# Substitutions in a minibinder against ribonuclease VapC

The target is the bacterial ribonuclease VapC.

Target sequence: MKLYLDTSALVKLYVEEDGSFTIREAVAGAETVATSAIAYVEARATFARRRRERRLSRSEHDHTIRELEADWEHYVALEVTSGLIRRAAELAEAHALRAYDAIHLASAKLLRERVREPILFAAWDSNLLTAAKREGLNLVRVG

Starting binder sequence: MRVKYVASDDRYIYVYIDGEKILKIHRRTLSLHLRNARKYLKRFADDGEIEYFEERLRALARQ

Co-folded model of the target and the binder:
Amino acid sequence: MKLYLDTSALVKLYVEEDGSFTIREAVAGAETVATSAIAYVEARATFARRRRERRLSRSEHDHTIRELEADWEHYVALEVTSGLIRRAAELAEAHALRAYDAIHLASAKLLRERVREPILFAAWDSNLLTAAKREGLNLVRVG
Amino acid sequence: MRVKYVASDDRYIYVYIDGEKILKIHRRTLSLHLRNARKYLKRFADDGEIEYFEERLRALARQ
């Protein structure tokens, strides 16, 4: 099974929170784990925000960065091309999605087209999950 | 002492405790999973058992 993670799902591999167990299990069974290239900066921004909010210690923050860096070459990180951006804009309009959510949805659809296989999609935003289902993606069930 | 065991086939590695399969790992994502496997296994195993499984998983990753 090929698995696409948006950033909300990806960060659960590095910081313990609700849904982390579900995502670890999904990733364990996956042949391929994919995301958007923008997920790197989104994840780093999330870790920094949690550090500023004192939800991560300095050592925990440093640790999560090292883990993400070590893992990054093992993800299929889809590039954000101008063509993808145009497709994302149409999805954002059609499904009332935020820009980053639309980029993730467009990226997951592109992955499905390229591998010509069903894709399992993981995210924690209900509007994005509804849009992904409407676009024909299978969903990781949140616990 | 609980019986701990690692089995594998050409696609997957399986982690067992007392005859129960507690983790199934795809070989192609094994390197990605070594850290995640530890976090997952902490729900089912103590530190010594986790070290046993990590040693076995690292050995399989080198094949």

Every structure described here, and every gain, loss or lack of change, is computed rather than measured.

1. What do K24Q, in the binder's third strand, and R43K, in its first helix, do together? Neither original residue has assignable contacts, because the starting design cannot be placed reliably on the target. The pair is predicted to be harmful. The mutant's placement is also uncertain, so contacts offer no explanation, and the starting design remains the current lead.

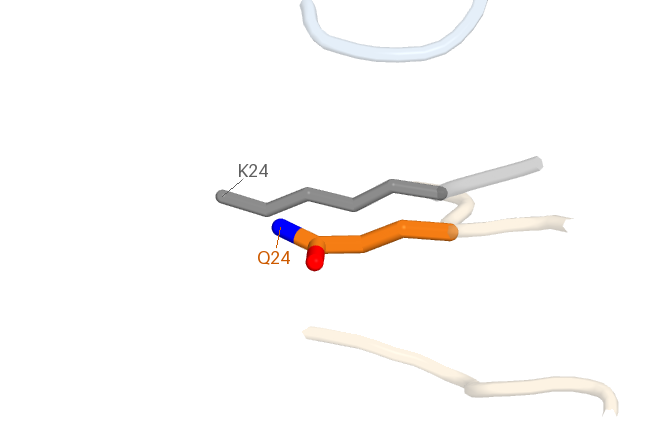
The binder's K24Q site, with no target residue near enough to draw; close-ups show the old side chain in gray, the new one in orange and target residues in blue. Each close-up shows one of several predicted models, with close polar atoms joined by dashes; some don't hold up in repeat predictions, and the text doesn't count them.

2. How does the binder fare with R35A and F44V, which shrink two first-helix side chains whose partners are unknown? This mutant is inferior by the score and is set aside. It too lacks a dependable position on the target, and the effects of removing the charge and the ring cannot be separated.

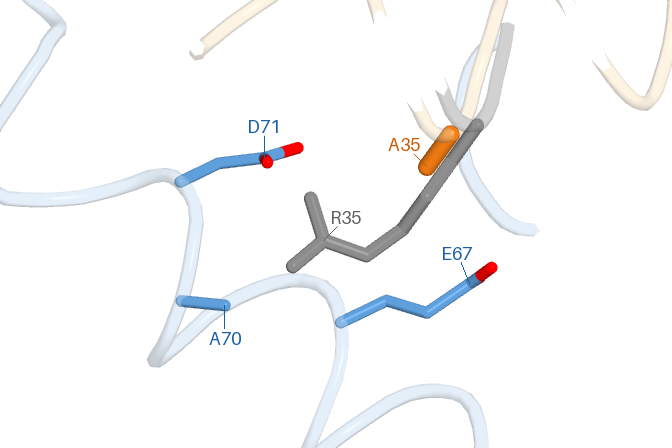
R35A with target residues Glu67, Ala70 and Asp71.

3. What follows from R43I alone, which replaces a first-helix arginine of undefined contacts with a branched hydrocarbon? Predicted binding is reduced, so Arg43 stays. No trustworthy arrangement of the complex emerges to suggest why.

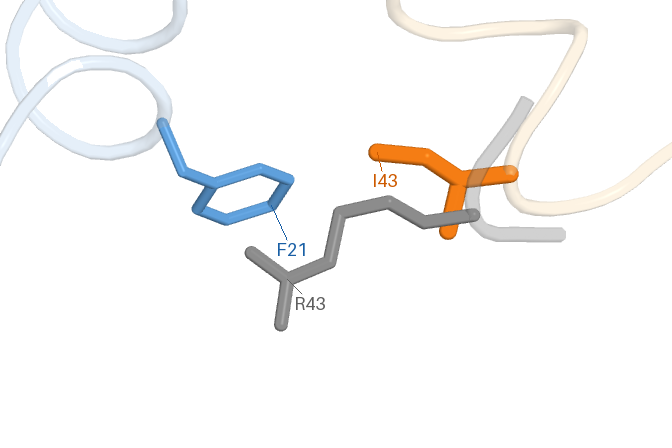
R43I with target Phe21.

4. What is the effect of H33F, at another first-helix position with no established partner? Predicted binding is greatly improved, and the mutant becomes the current lead. The binder now takes a definite position, with Phe33 resting against target Arg24 and Ala28. A nonpolar ring probably suits the alanine methyl group and the arginine's hydrocarbon stem better than polar histidine does.

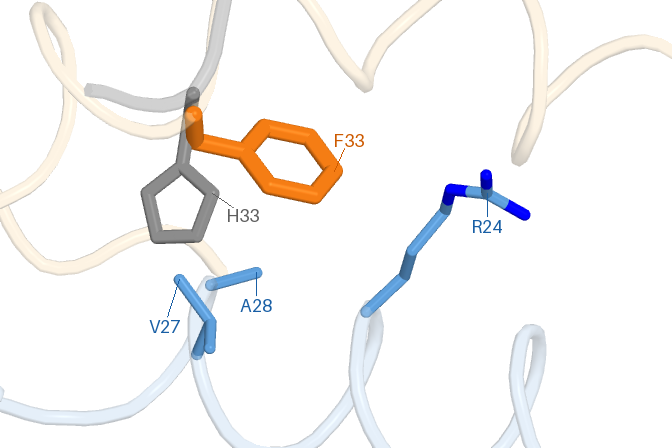
H33F with target Arg24, Val27 and Ala28.

5. Binder His26, in the third strand, forms a backbone-to-backbone hydrogen bond with target Ala28 and lies against Ala30 and Glu31. What does H26N do? It is predicted to be very harmful. Asn26 keeps those contacts, and binder Asn36 gains one with target Leu13, but binder Thr29 loses its hydrogen bond to the backbone of target Glu31. The histidine ring, which is retained, may help align this stretch of the binder.

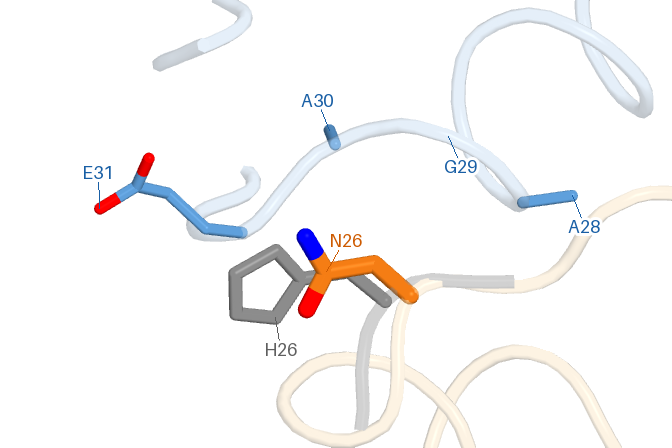
H26N with target Ala28, Gly29, Ala30 and Glu31.

6. In the same strand, binder Ile25 just grazes target Ala28. How does I25V compare? Predicted binding is essentially unchanged, and the current lead stands. Valine sits more fully against Ala28, suggesting that either of these branched aliphatic side chains fits the available space.

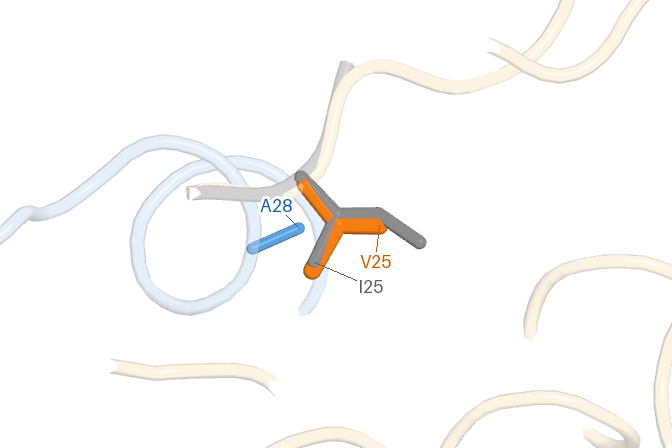
I25V with target Ala28.

7. In the binder's first helix, Asn36 leans on and hydrogen-bonds to target Arg24, while Arg43 lies against target Phe21. What comes of N36G with R43V? The mutant is far inferior by the score and is dropped. Its placement becomes uncertain. Both substitutions shorten contacting side chains, and both introduce residues less favorable to a helix, so either could be responsible.

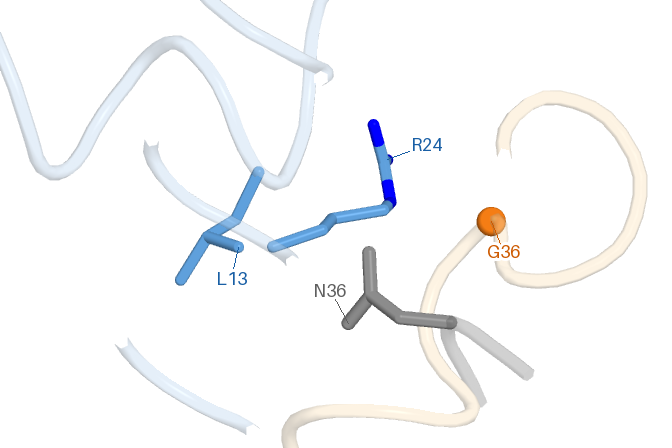
N36G with target Leu13 and Arg24.

8. What happens when I25F puts an aromatic ring where the binder's isoleucine brushes target Ala28? Predicted binding is sharply reduced, so Ile25 stays. The mutant has no reliable position on the target. Since valine is tolerated here, the likely difficulty is that phenylalanine is too bulky for the site.

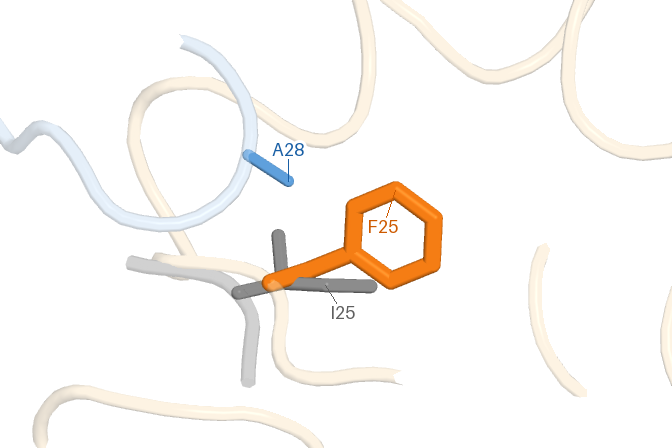
I25F with target Ala28.

9. Binder Val3 lies in a loop and has no consistent contact with the target. What does V3E change? It is predicted to be harmless, but offers no clear gain and is not kept. Glu3 likewise has no regular partner on the target, which probably explains why the added charge matters little.

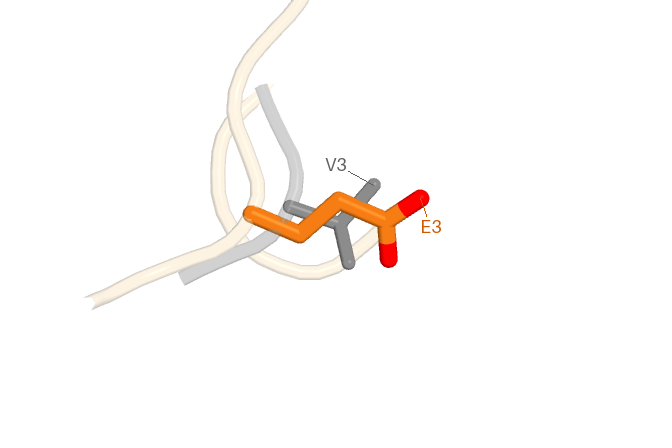
V3E, with no target residue close enough to show.

10. Phe44, in the binder's first helix, meets target Phe21. How does F44L fare? The mutant is about level by the score, and Phe44 is retained. Leucine still meets Phe21, while binder Lys24 gains a main-chain hydrogen bond with target Gly29. A nonpolar side chain apparently serves here whether or not it is aromatic.

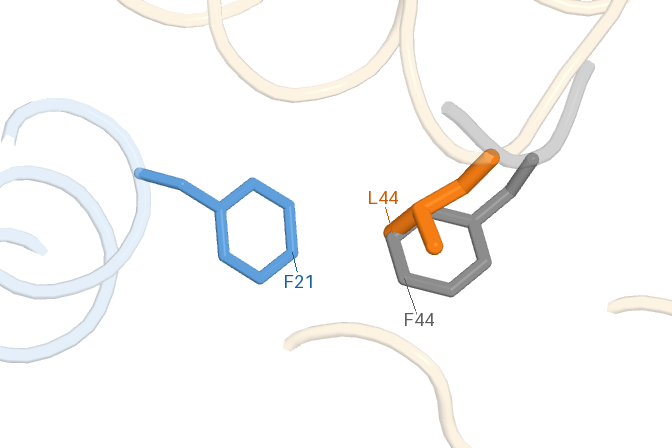
F44L with target Phe21.

11. What results from N36M, given that the binder's asparagine both touches and hydrogen-bonds to target Arg24? The substitution is predicted to be helpful and joins H33F in the current lead. Met36 gives up the hydrogen bond but lies against target Leu13, Arg24 and Val27, and binder Arg35 gains packing against target Asp71. Reaching this largely nonpolar patch with a long, flexible side chain seems worth more than the polar bond.

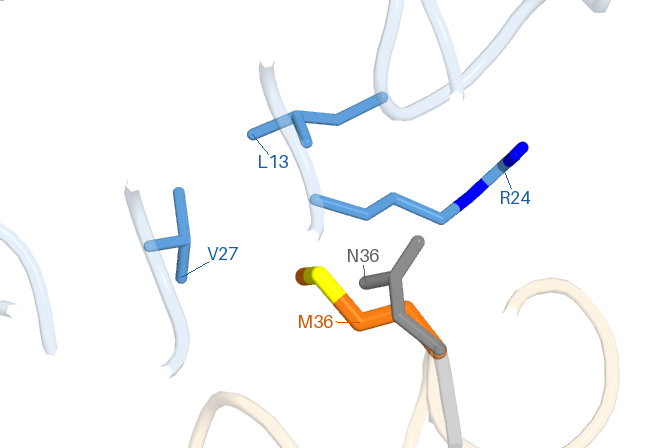
N36M with target Leu13, Arg24 and Val27.

12. Binder Phe33 now rests on target Ala28. In the same helix, Arg35 forms salt bridges with target Glu67 and Asp71, presses against them and Tyr14, and hydrogen-bonds to the backbone of Leu13. What do F33Y and R35V do together? Predicted binding is greatly reduced, and neither is adopted. The complex loses its well-defined arrangement. Valine cannot pair with the acidic residues, and tyrosine may push a hydroxyl into a nonpolar contact, but this mutant cannot distinguish the two explanations.

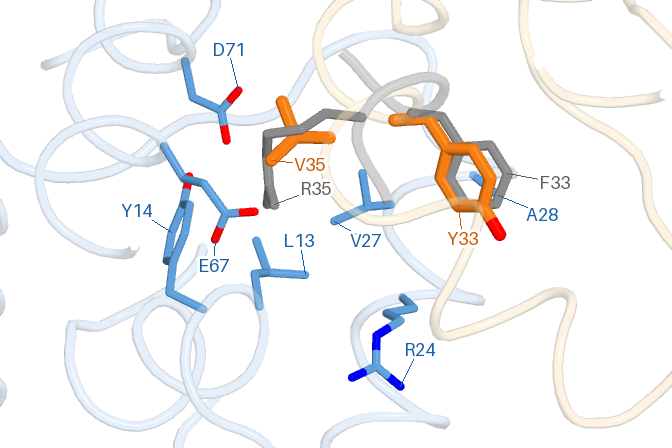
R35V and F33Y with target residues including Leu13, Tyr14, Ala28, Glu67 and Asp71.

13. What about D47E, in the binder's second helix, where aspartate has no lasting contact with the target? Predicted binding is roughly unchanged, leaving the current lead in place. Glutamate finds no steady partner either, so preserving the charge while lengthening the side chain probably disturbs little.

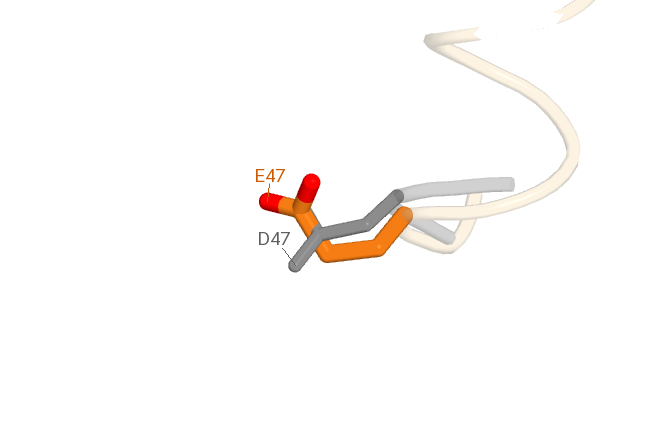
D47E, with no target residue within drawing range.

14. Tyr12, in the binder's second strand, makes only glancing contact with target Gly29. What is the effect of Y12A? The mutant is far inferior by the score and is discarded. Ala12 has no persistent target contact, but so small a loss hardly explains the result. The tyrosine may instead support the binder's own fold.

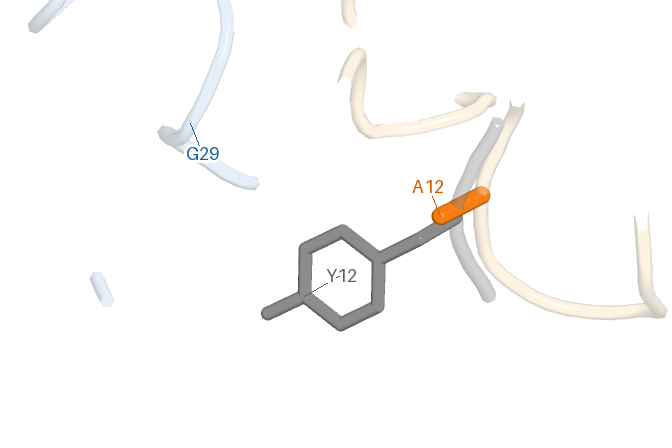
Y12A with target Gly29.

15. How does H26D fare, at the binder position that hydrogen-bonds through its backbone to target Ala28 and touches Ala30 and Glu31? It is predicted to be very harmful, so histidine stays. The mutant cannot be positioned with confidence. Repulsion from target Glu31 could contribute, although neutral asparagine also does poorly, which points to the loss of histidine's shape as well.

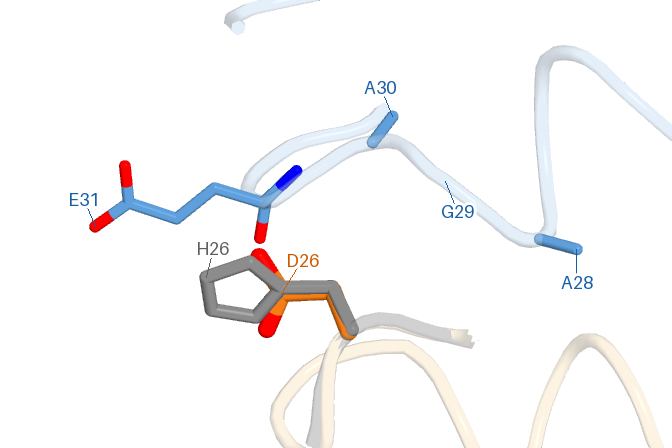
H26D, laid onto the earlier design's pose, with target Ala28, Gly29, Ala30 and Glu31.

16. Binder Tyr5, in the first strand, has no regular target partner, whereas Arg28, in the first helix, lies against target Glu31 and forms a salt bridge with it. What comes of Y5K with R28N? The mutant is superior by the score, and both substitutions enter the current lead. Lys5 makes no consistent target contact, and Asn28 only skims Glu31. These contacts do not account for the gain, and neither substitution can be credited alone.

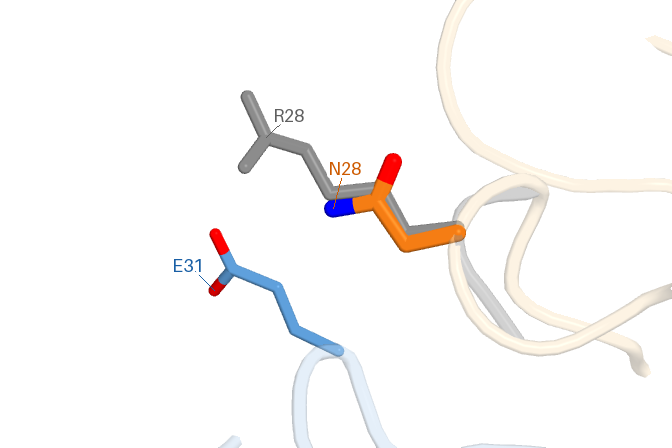
R28N with target Glu31.

17. In the current lead, binder Met36 sits against target Leu13 and Arg24. What does M36E do? Predicted binding is strongly reduced, and methionine is kept. Glu36 touches the same residues and forms a salt bridge with Arg24, but it also comes close to negatively charged target Glu67. That repulsion, together with the cost of placing a charge beside leucine, probably outweighs the bridge.

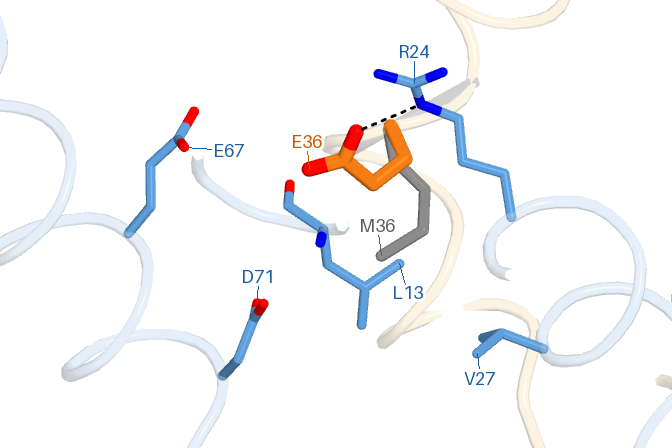
M36E with target Leu13, Arg24, Val27, Glu67 and Asp71.

18. Binder His26 still has its backbone bond to target Ala28 and its contacts with Ala30 and Glu31. What happens with the larger ring of H26Y? The mutant is far inferior by the score and is not kept. Tyr26 lies along target Gly29, Ala30 and Glu31 and hydrogen-bonds to the backbone of target Met1, but the Ala28 bond is gone. Binder Phe33 loses contact with target Arg24, binder Tyr40 loses its hydrogen bond to target Glu25, and binder Lys39 no longer sits near the like charge of Arg24. The larger ring seems to shift the binder, costing more than any relief of repulsion returns.

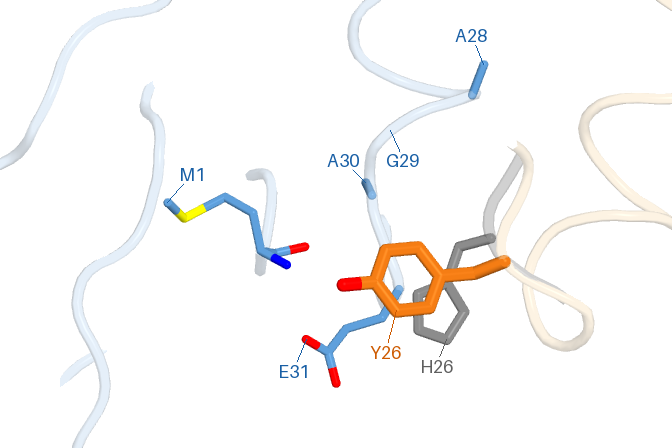
H26Y with target Met1, Ala28, Gly29, Ala30 and Glu31.

The best design overall carries Y5K, R28N, H33F and N36M. It is far superior to the starting design by the score, and its interface is predicted with confidence.

Final binder sequence: MRVKKVASDDRYIYVYIDGEKILKIHRNTLSLFLRMARKYLKRFADDGEIEYFEERLRALARQ

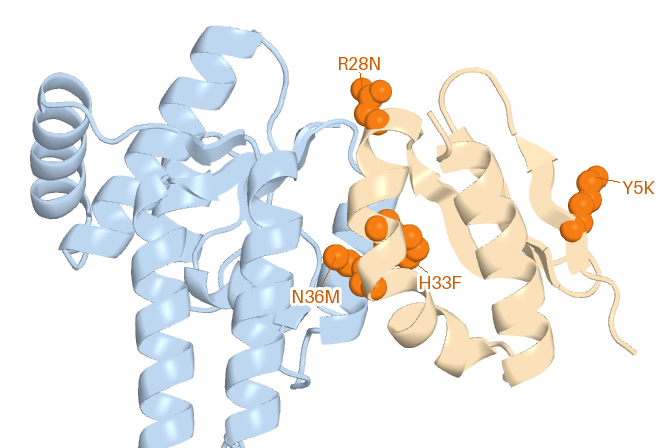
The whole final complex, with the target in pale blue, the binder in pale orange and the side chains that differ from the start as orange spheres.

The predictions favor a binder whose first helix presents nonpolar side chains to the target's helices. The clearest preferences are phenylalanine at binder position 33, against target Arg24 and Ala28, and methionine at 36, against target Leu13 and Arg24. Phenylalanine or leucine at 44 covers target Phe21, alongside binder Arg43. In the third strand, the predictions favor isoleucine or valine at 25 and histidine at 26, whose backbone pairs with target Ala28.

The modelled interface also includes contacts that no single substitution tests. Binder Arg35 pairs with target Glu67 and Asp71, which suggests a need for positive charge there. Binder Leu32 nestles among target Val27, Val33, Asp71, His74 and Tyr75, while binder Thr29 and Tyr40 hydrogen-bond to the target's Ala30 backbone and Glu25, respectively.

The predictions disfavor a bulky ring at binder position 25, asparagine, aspartate or tyrosine at 26, and a negative charge at 36, even one that forms a salt bridge. They also disfavor trimming binder Tyr12 to alanine, however little of the target it touches.